Scientist: A loop glycine flanked by two arginines stands out at this site on the ester cyclase from Oceanospirillaceae. We start with a 65-residue minibinder.

Target: MTEDNKKLVEQFIYHAWGKGRYHLVRQMIARDFLYHACQSMATNGIDVLIDEIDTLRKALGDFDLVIEDILGEGDRVISVMTLCGTFNKSVFGISPNQKAIGITCAITWQLQRGRVRHMNVMIDMANIQRQLAAA

Starting binder: MEEKKEELKEKVRELVRKSKKENLGYTPISVIMILEDEILEHFDDIDSLVDELYEAYFEEKEKLN

In silico complex, binder last:
């Protein structure tokens, strides 16, 4: 169960951020799926999440990701990943600088019978600002 | 339509059994990916079908424990 849930999160990250296979991502969520980003007070559905992922994938040239850690217990998982690339298009309200950037995000997940029911995404905005200042 | 749905559910069960026997580590989305072309060929509204395939997956997995 917990190992299966961690593998499902890995596959979700791979399909969503890694490959942009949004038709598969839509088949990996529960009917009552909710997505919450820490920088927003609103909860959102799958269409908002996919739009945000697609925007980010297009903003970073030579886009890649590294999963730093995945930890799980019961129906909950926590993942930390870094999204990498050349910062070429605006995202998060930040103007691009055409330089290498790494965006670290932490995600908490709740899974139900092999599908994601809830996601909470936290992005290290302070780290982004430090990278831009040092470039 | 109902006959094809039951056929797909049985294919899900076969893949679950194969995954356990051969230690393949299939997940529900792995099984959906394997069957995706056949699903799309025969069904327009796949949301409720995918729900039933997920249930067939977990029912078979639980039966094998």

Colleague: That is the target's Gly114, between Arg113 and Arg115. The binder faces this region and nearby target helices with a loop and its second and third helices. All structures and outcomes here are computed, with no experiment behind them.

Scientist: In the first trial, is p.Ile29Phe + p.Phe58Glu favourable or unfavourable for binding?

Colleague: Strongly unfavourable, by prediction. Ile29 in helix 2 rests against target Gln11 and Met28, and Phe58 in helix 3 against target Arg113 and Gly114. Adding bulk to one and charge to the other leaves no reliable pose, and either could be responsible.

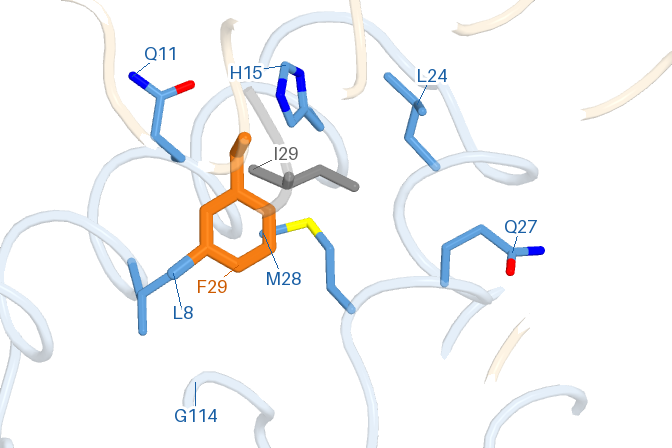
The p.Ile29Phe substitution near target Gln11 and Met28, with the old side chain gray, the new one orange and target residues blue. Only one of the repeated predictions is pictured each time, with dashes for its possible hydrogen bonds; the text counts only contacts that most of the models share.

Scientist: Should I expect p.Glu36Thr to boost binding?

Colleague: No, expect a decline. Glu36 in helix 2 hydrogen-bonds to target His23. Threonine is probably too short to reach it, though the variant's placement is too uncertain to confirm that.

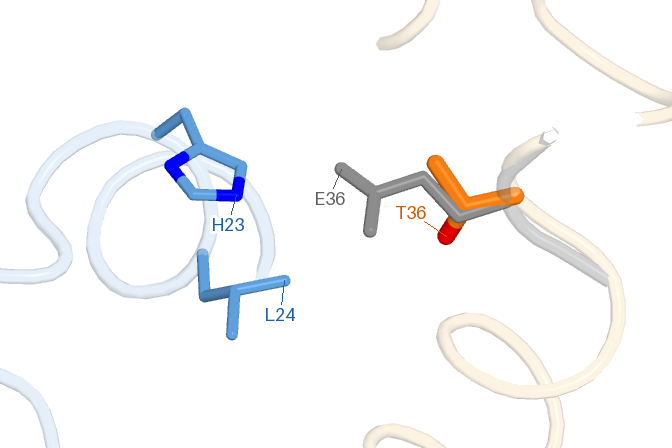
The p.Glu36Thr variant laid onto the earlier pose, with target His23 and Leu24.

Scientist: Hypothetically, would p.Glu59Val make the binder worse or better?

Colleague: Neither, in the prediction. Both side chains at this helix 3 position only graze target Arg113, so there seems little to lose. Binder Ile29 slips off target Gln11 without evident cost. We keep the starting design.

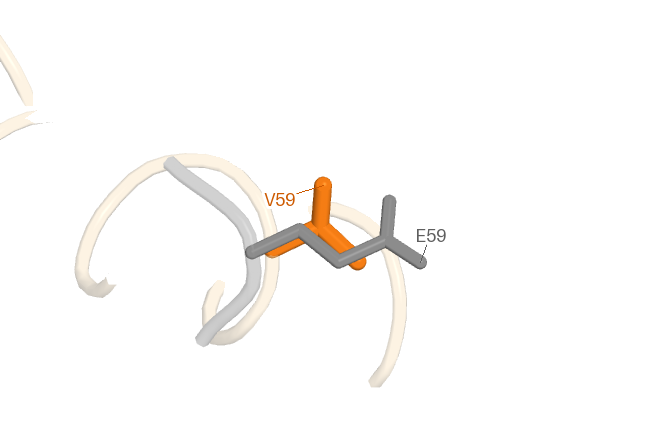
The p.Glu59Val substitution, with no target residue close enough to draw.

Scientist: Is p.Ser48Glu favourable or unfavourable?

Colleague: Favourable, as modelled, and it becomes the current lead. Ser48 in helix 3 brushes target Arg31, while the glutamate makes no lasting contact. Elsewhere, binder Asp47 gains a hydrogen bond to target Gln27, Val50 loses its backbone bond to target Arg115, and Tyr54 leaves target Gly114. The helix may settle differently, but these contacts don't clearly explain the gain.

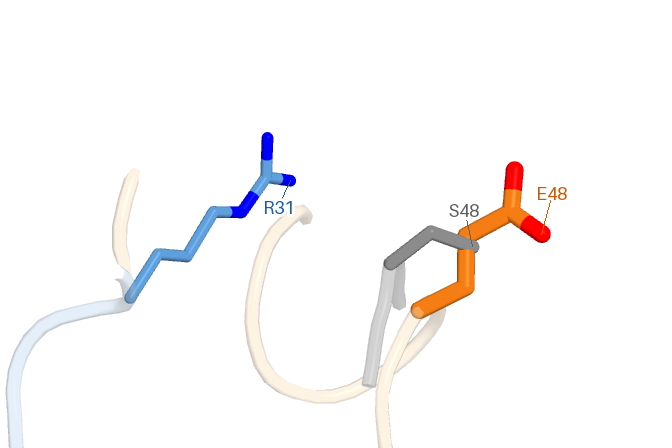
The p.Ser48Glu substitution beside target Arg31.

Scientist: Should I expect a boost from p.Tyr54Trp?

Colleague: Yes, a boost is predicted, and we carry it forward. Tyr54 in helix 3 lies against target Arg115 and hydrogen-bonds to the backbone of Gln27. Tryptophan spreads across the target's Gln27, Met28, Gly114 and Arg115, and bonds to the backbone of Arg113 instead. Glycine has no side chain, which plausibly leaves room for the broad indole ring to bridge helix and loop.

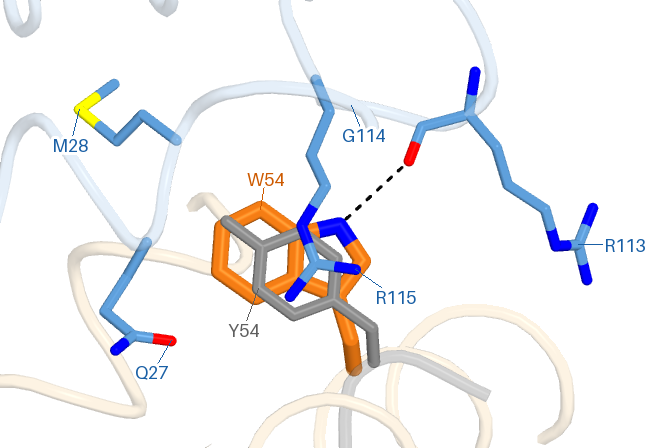
The p.Tyr54Trp substitution among target Gln27, Met28, Arg113, Gly114 and Arg115.

Scientist: Would p.Ile29Trp leave the binder worse or better?

Colleague: Much worse, the prediction says. Tryptophan keeps isoleucine's contacts with target Gln11 and Met28, adds His15, Leu24 and Gln27, and hydrogen-bonds to His15. But binder Trp54 loses its packing against Gln27 and Met28. The two large rings seem to compete for one surface, so extra contacts in one place can cost better ones nearby.

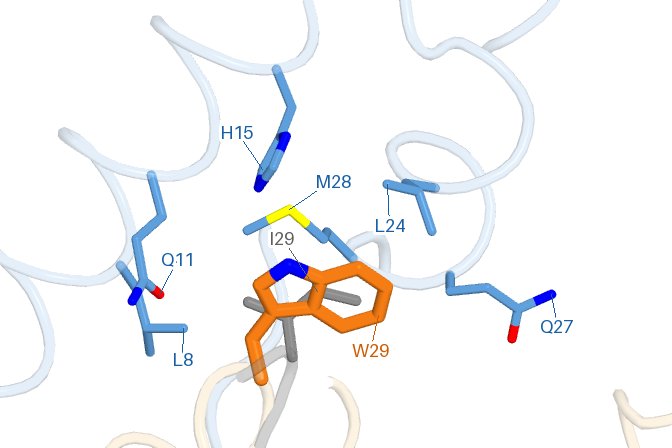
The p.Ile29Trp substitution near target Gln11, His15, Leu24, Gln27 and Met28.

Scientist: Tell me whether p.Trp54Gln + p.Lys61His is favourable or unfavourable.

Colleague: The prediction is heavily unfavourable, with no dependable binding geometry. Glutamine cannot offer the indole's broad face, and mostly uncharged histidine is a poor stand-in for Lys61, which forms a salt bridge from helix 3 to target Asp4. This trial cannot separate the two effects.

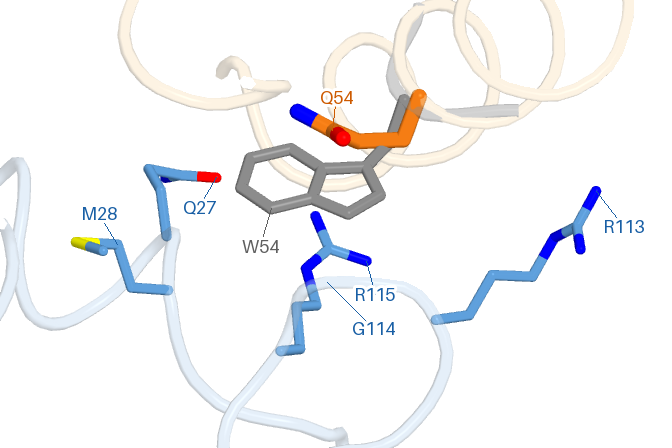
The p.Trp54Gln variant laid onto the earlier pose, with target Gln27, Met28 and Arg113 to Arg115.

Scientist: Is p.Lys61Phe likely to boost binding?

Colleague: No, a decline is expected. The salt bridge to target Asp4 gives way to packing against target Met1. A nonpolar contact at the tip of the chain is apparently poor compensation for the charge pair.

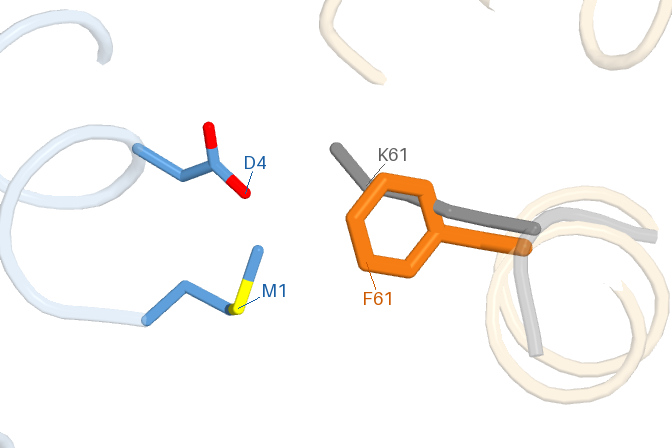
The p.Lys61Phe substitution with target Met1 and Asp4.

Scientist: Suppose we make p.Leu24Phe + p.Glu62Leu. Worse or better?

Colleague: Far worse, as computed, and no convincing pose emerges. The binder's Leu24, in a loop, only skims target Lys7, while Glu62 in helix 3 forms a salt bridge with target Arg113. Losing that charge is a plausible cause, but the bulkier loop residue could contribute too.

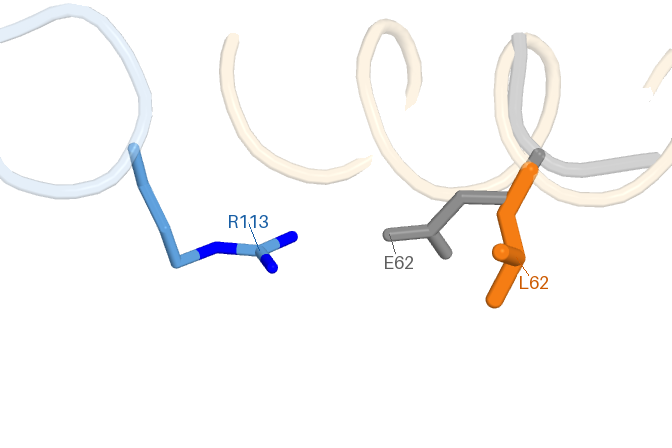
The p.Glu62Leu substitution beside target Arg113.

Scientist: Does p.Met33Glu + p.Asn65Ser come out favourable or unfavourable?

Colleague: Favourable in the prediction, so both join the current lead. Met33 in helix 2 leans on target His15 and Leu24. Glutamate gives up His15, keeps Leu24 and forms a salt bridge with target Arg21. The binder's terminal position 65 has no persistent contact either way. The new charge pair is the likelier explanation, though neither substitution is tested alone.

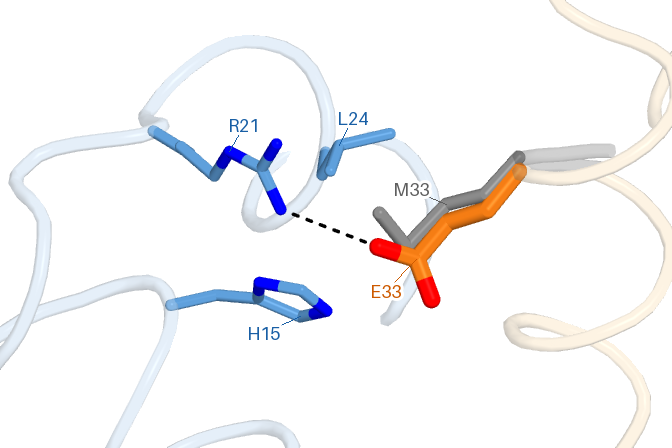
The p.Met33Glu substitution with target His15, Arg21 and Leu24.

Scientist: Should I expect p.Trp54Phe to strengthen binding?

Colleague: No, expect a steep decline. Of the tryptophan's partners, phenylalanine retains only target Arg115, and it cannot donate a hydrogen bond to the Arg113 backbone. Binder Ile46 picks up target Gln27 without rescuing the design. An aromatic ring alone seems insufficient, since tyrosine and tryptophan both also bond to the target's backbone.

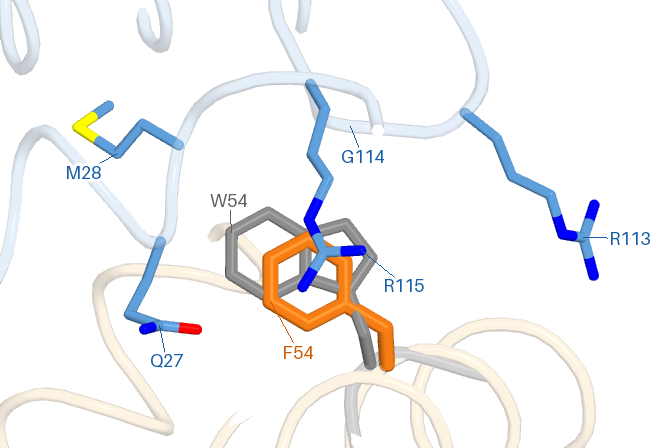
The p.Trp54Phe substitution among target Gln27, Met28 and Arg113 to Arg115.

Scientist: Would binding be worse or better with p.Ile29Val + p.Glu59Asp?

Colleague: Worse, as modelled. In the current lead, Ile29 touches target Gln11, Leu24 and Met28, and the shorter valine loses Leu24. Asp59 gains a salt bridge to target Arg113, and binder Glu55 now also packs against that arginine. The lost nonpolar contact may outweigh these gains, but the pairing leaves that unsettled.

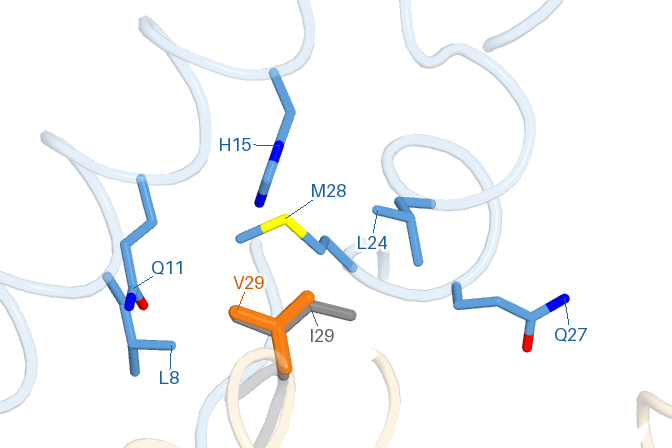
The p.Ile29Val substitution near target Gln11, Leu24 and Met28.

Scientist: How about p.Glu59Lys, favourable or unfavourable?

Colleague: Neither; it looks neutral in the prediction, and the current lead stands. Lysine, like glutamate, hardly meets target Arg113. Tolerating a reversed charge suggests that this position lies at the margin of the interface.

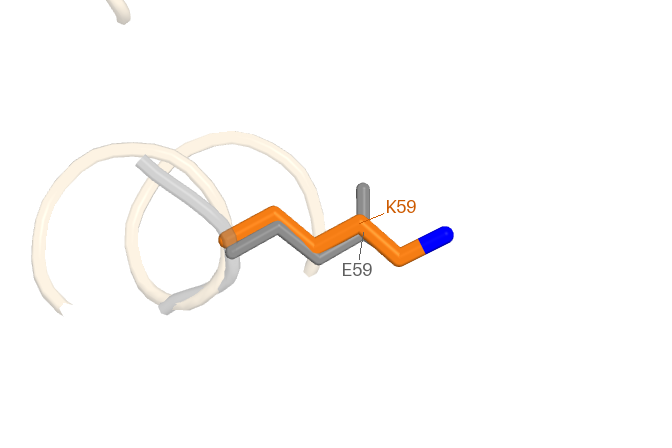
The p.Glu59Lys substitution, with no target residue near enough to show.

Scientist: Can I expect a boost from p.Phe58Lys?

Colleague: No, a sharp drop is predicted, and the binder finds no trustworthy placement. Phe58 covers target Arg113 and Gly114. Lysine removes that flat surface and would bring a positive charge close to the arginine, both probably unwelcome.

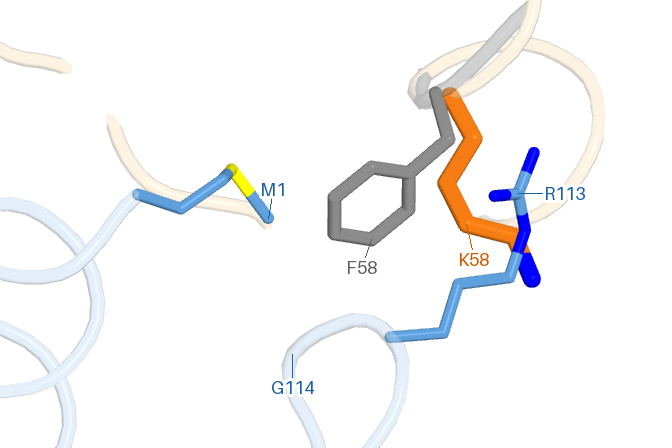
The p.Phe58Lys variant laid onto the earlier pose, with target Met1, Arg113 and Gly114.

Scientist: Would p.Phe58Ile make it a worse binder or a better one?

Colleague: Much worse, by prediction. Isoleucine still touches target Arg113 but loses Gly114, and the backbone hydrogen bond from binder Gly25 to target Lys7 disappears. Being nonpolar is apparently not enough, as a branched side chain cannot lie against the loop the way a ring does.

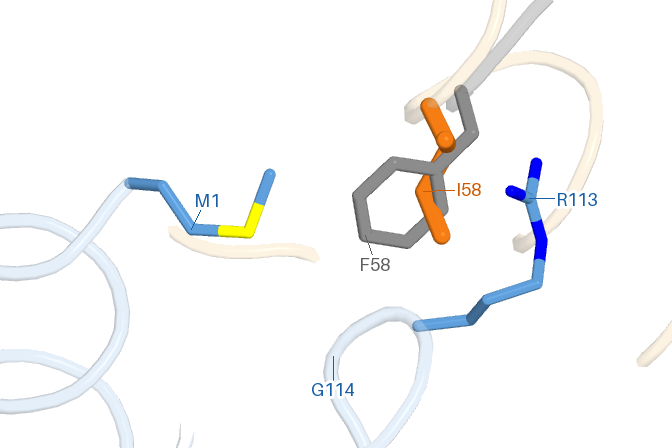
The p.Phe58Ile substitution with target Met1, Arg113 and Gly114.

Scientist: State whether p.Phe58Trp is favourable or unfavourable.

Colleague: Predicted unfavourable, though less so than lysine or isoleucine. Tryptophan packs against target Arg113 and adds a hydrogen bond to its backbone, yet it too loses Gly114. I infer that a ring helps here and that phenylalanine's size fits best.

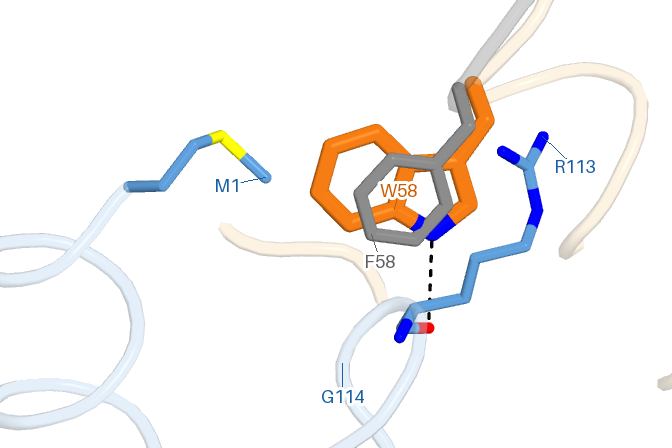
The p.Phe58Trp substitution beside target Met1, Arg113 and Gly114.

Scientist: Should I expect p.Asp51Ser + p.Glu55Leu to boost binding?

Colleague: No, expect a large decline, with no credible pose. From helix 3, Asp51 forms salt bridges with target Arg31 and Arg115, and Glu55 with target Arg113. Removing both acids probably leaves this positive patch poorly matched, though their separate shares are unknown.

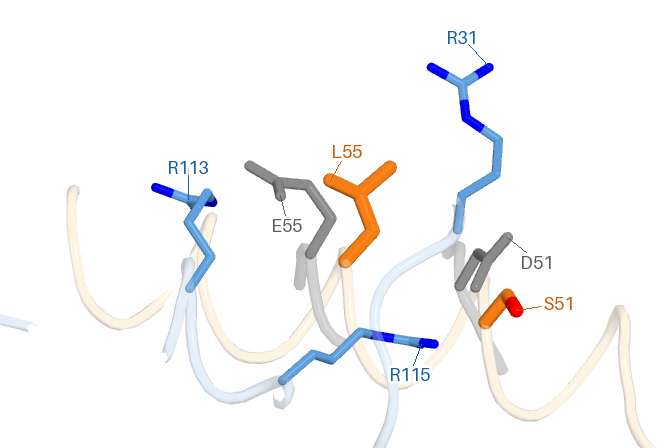
The p.Asp51Ser + p.Glu55Leu substitutions with target Arg31, Arg113 and Arg115.

Scientist: Which design is best overall?

Colleague: The one carrying p.Met33Glu + p.Ser48Glu + p.Tyr54Trp + p.Asn65Ser. It is predicted to be far better than the start, with a confidently modelled interface.

Final binder: MEEKKEELKEKVRELVRKSKKENLGYTPISVIEILEDEILEHFDDIDELVDELWEAYFEEKEKLS

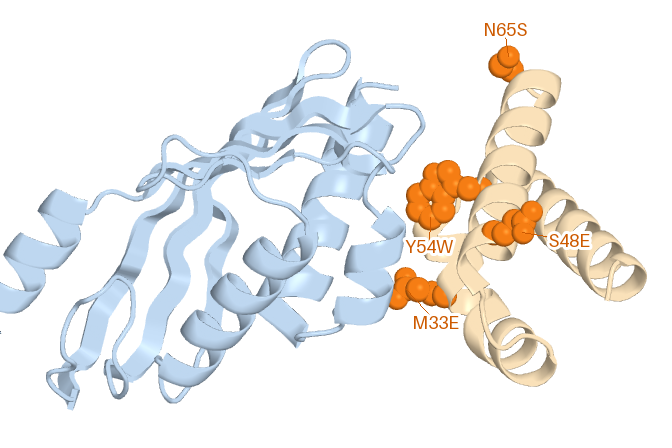
The final complex, with the target pale blue, the binder pale orange and side chains that differ from the start as orange spheres.

Scientist: So what does this target want from a binder?

Colleague: The predictions favour two well-fitted rings around the target's Gly114: tryptophan at binder position 54 and phenylalanine at 58. Beside them, they favour a medium-sized isoleucine at 29, against target Gln11, Leu24 and Met28.

Around that core, they favour complementary polar groups. Binder Glu36 bonds to target His23, and Lys61 pairs with target Asp4. Acids at binder positions 33, 51, 55 and 62 meet the target's arginines, although their support comes only from paired substitutions. Glutamate at 48 appears to help indirectly, and position 59 tolerates valine or lysine.

The predictions argue against crowding position 29 with a large ring, shrinking Trp54, replacing Phe58, or stripping the charges that face the target's arginines and Asp4.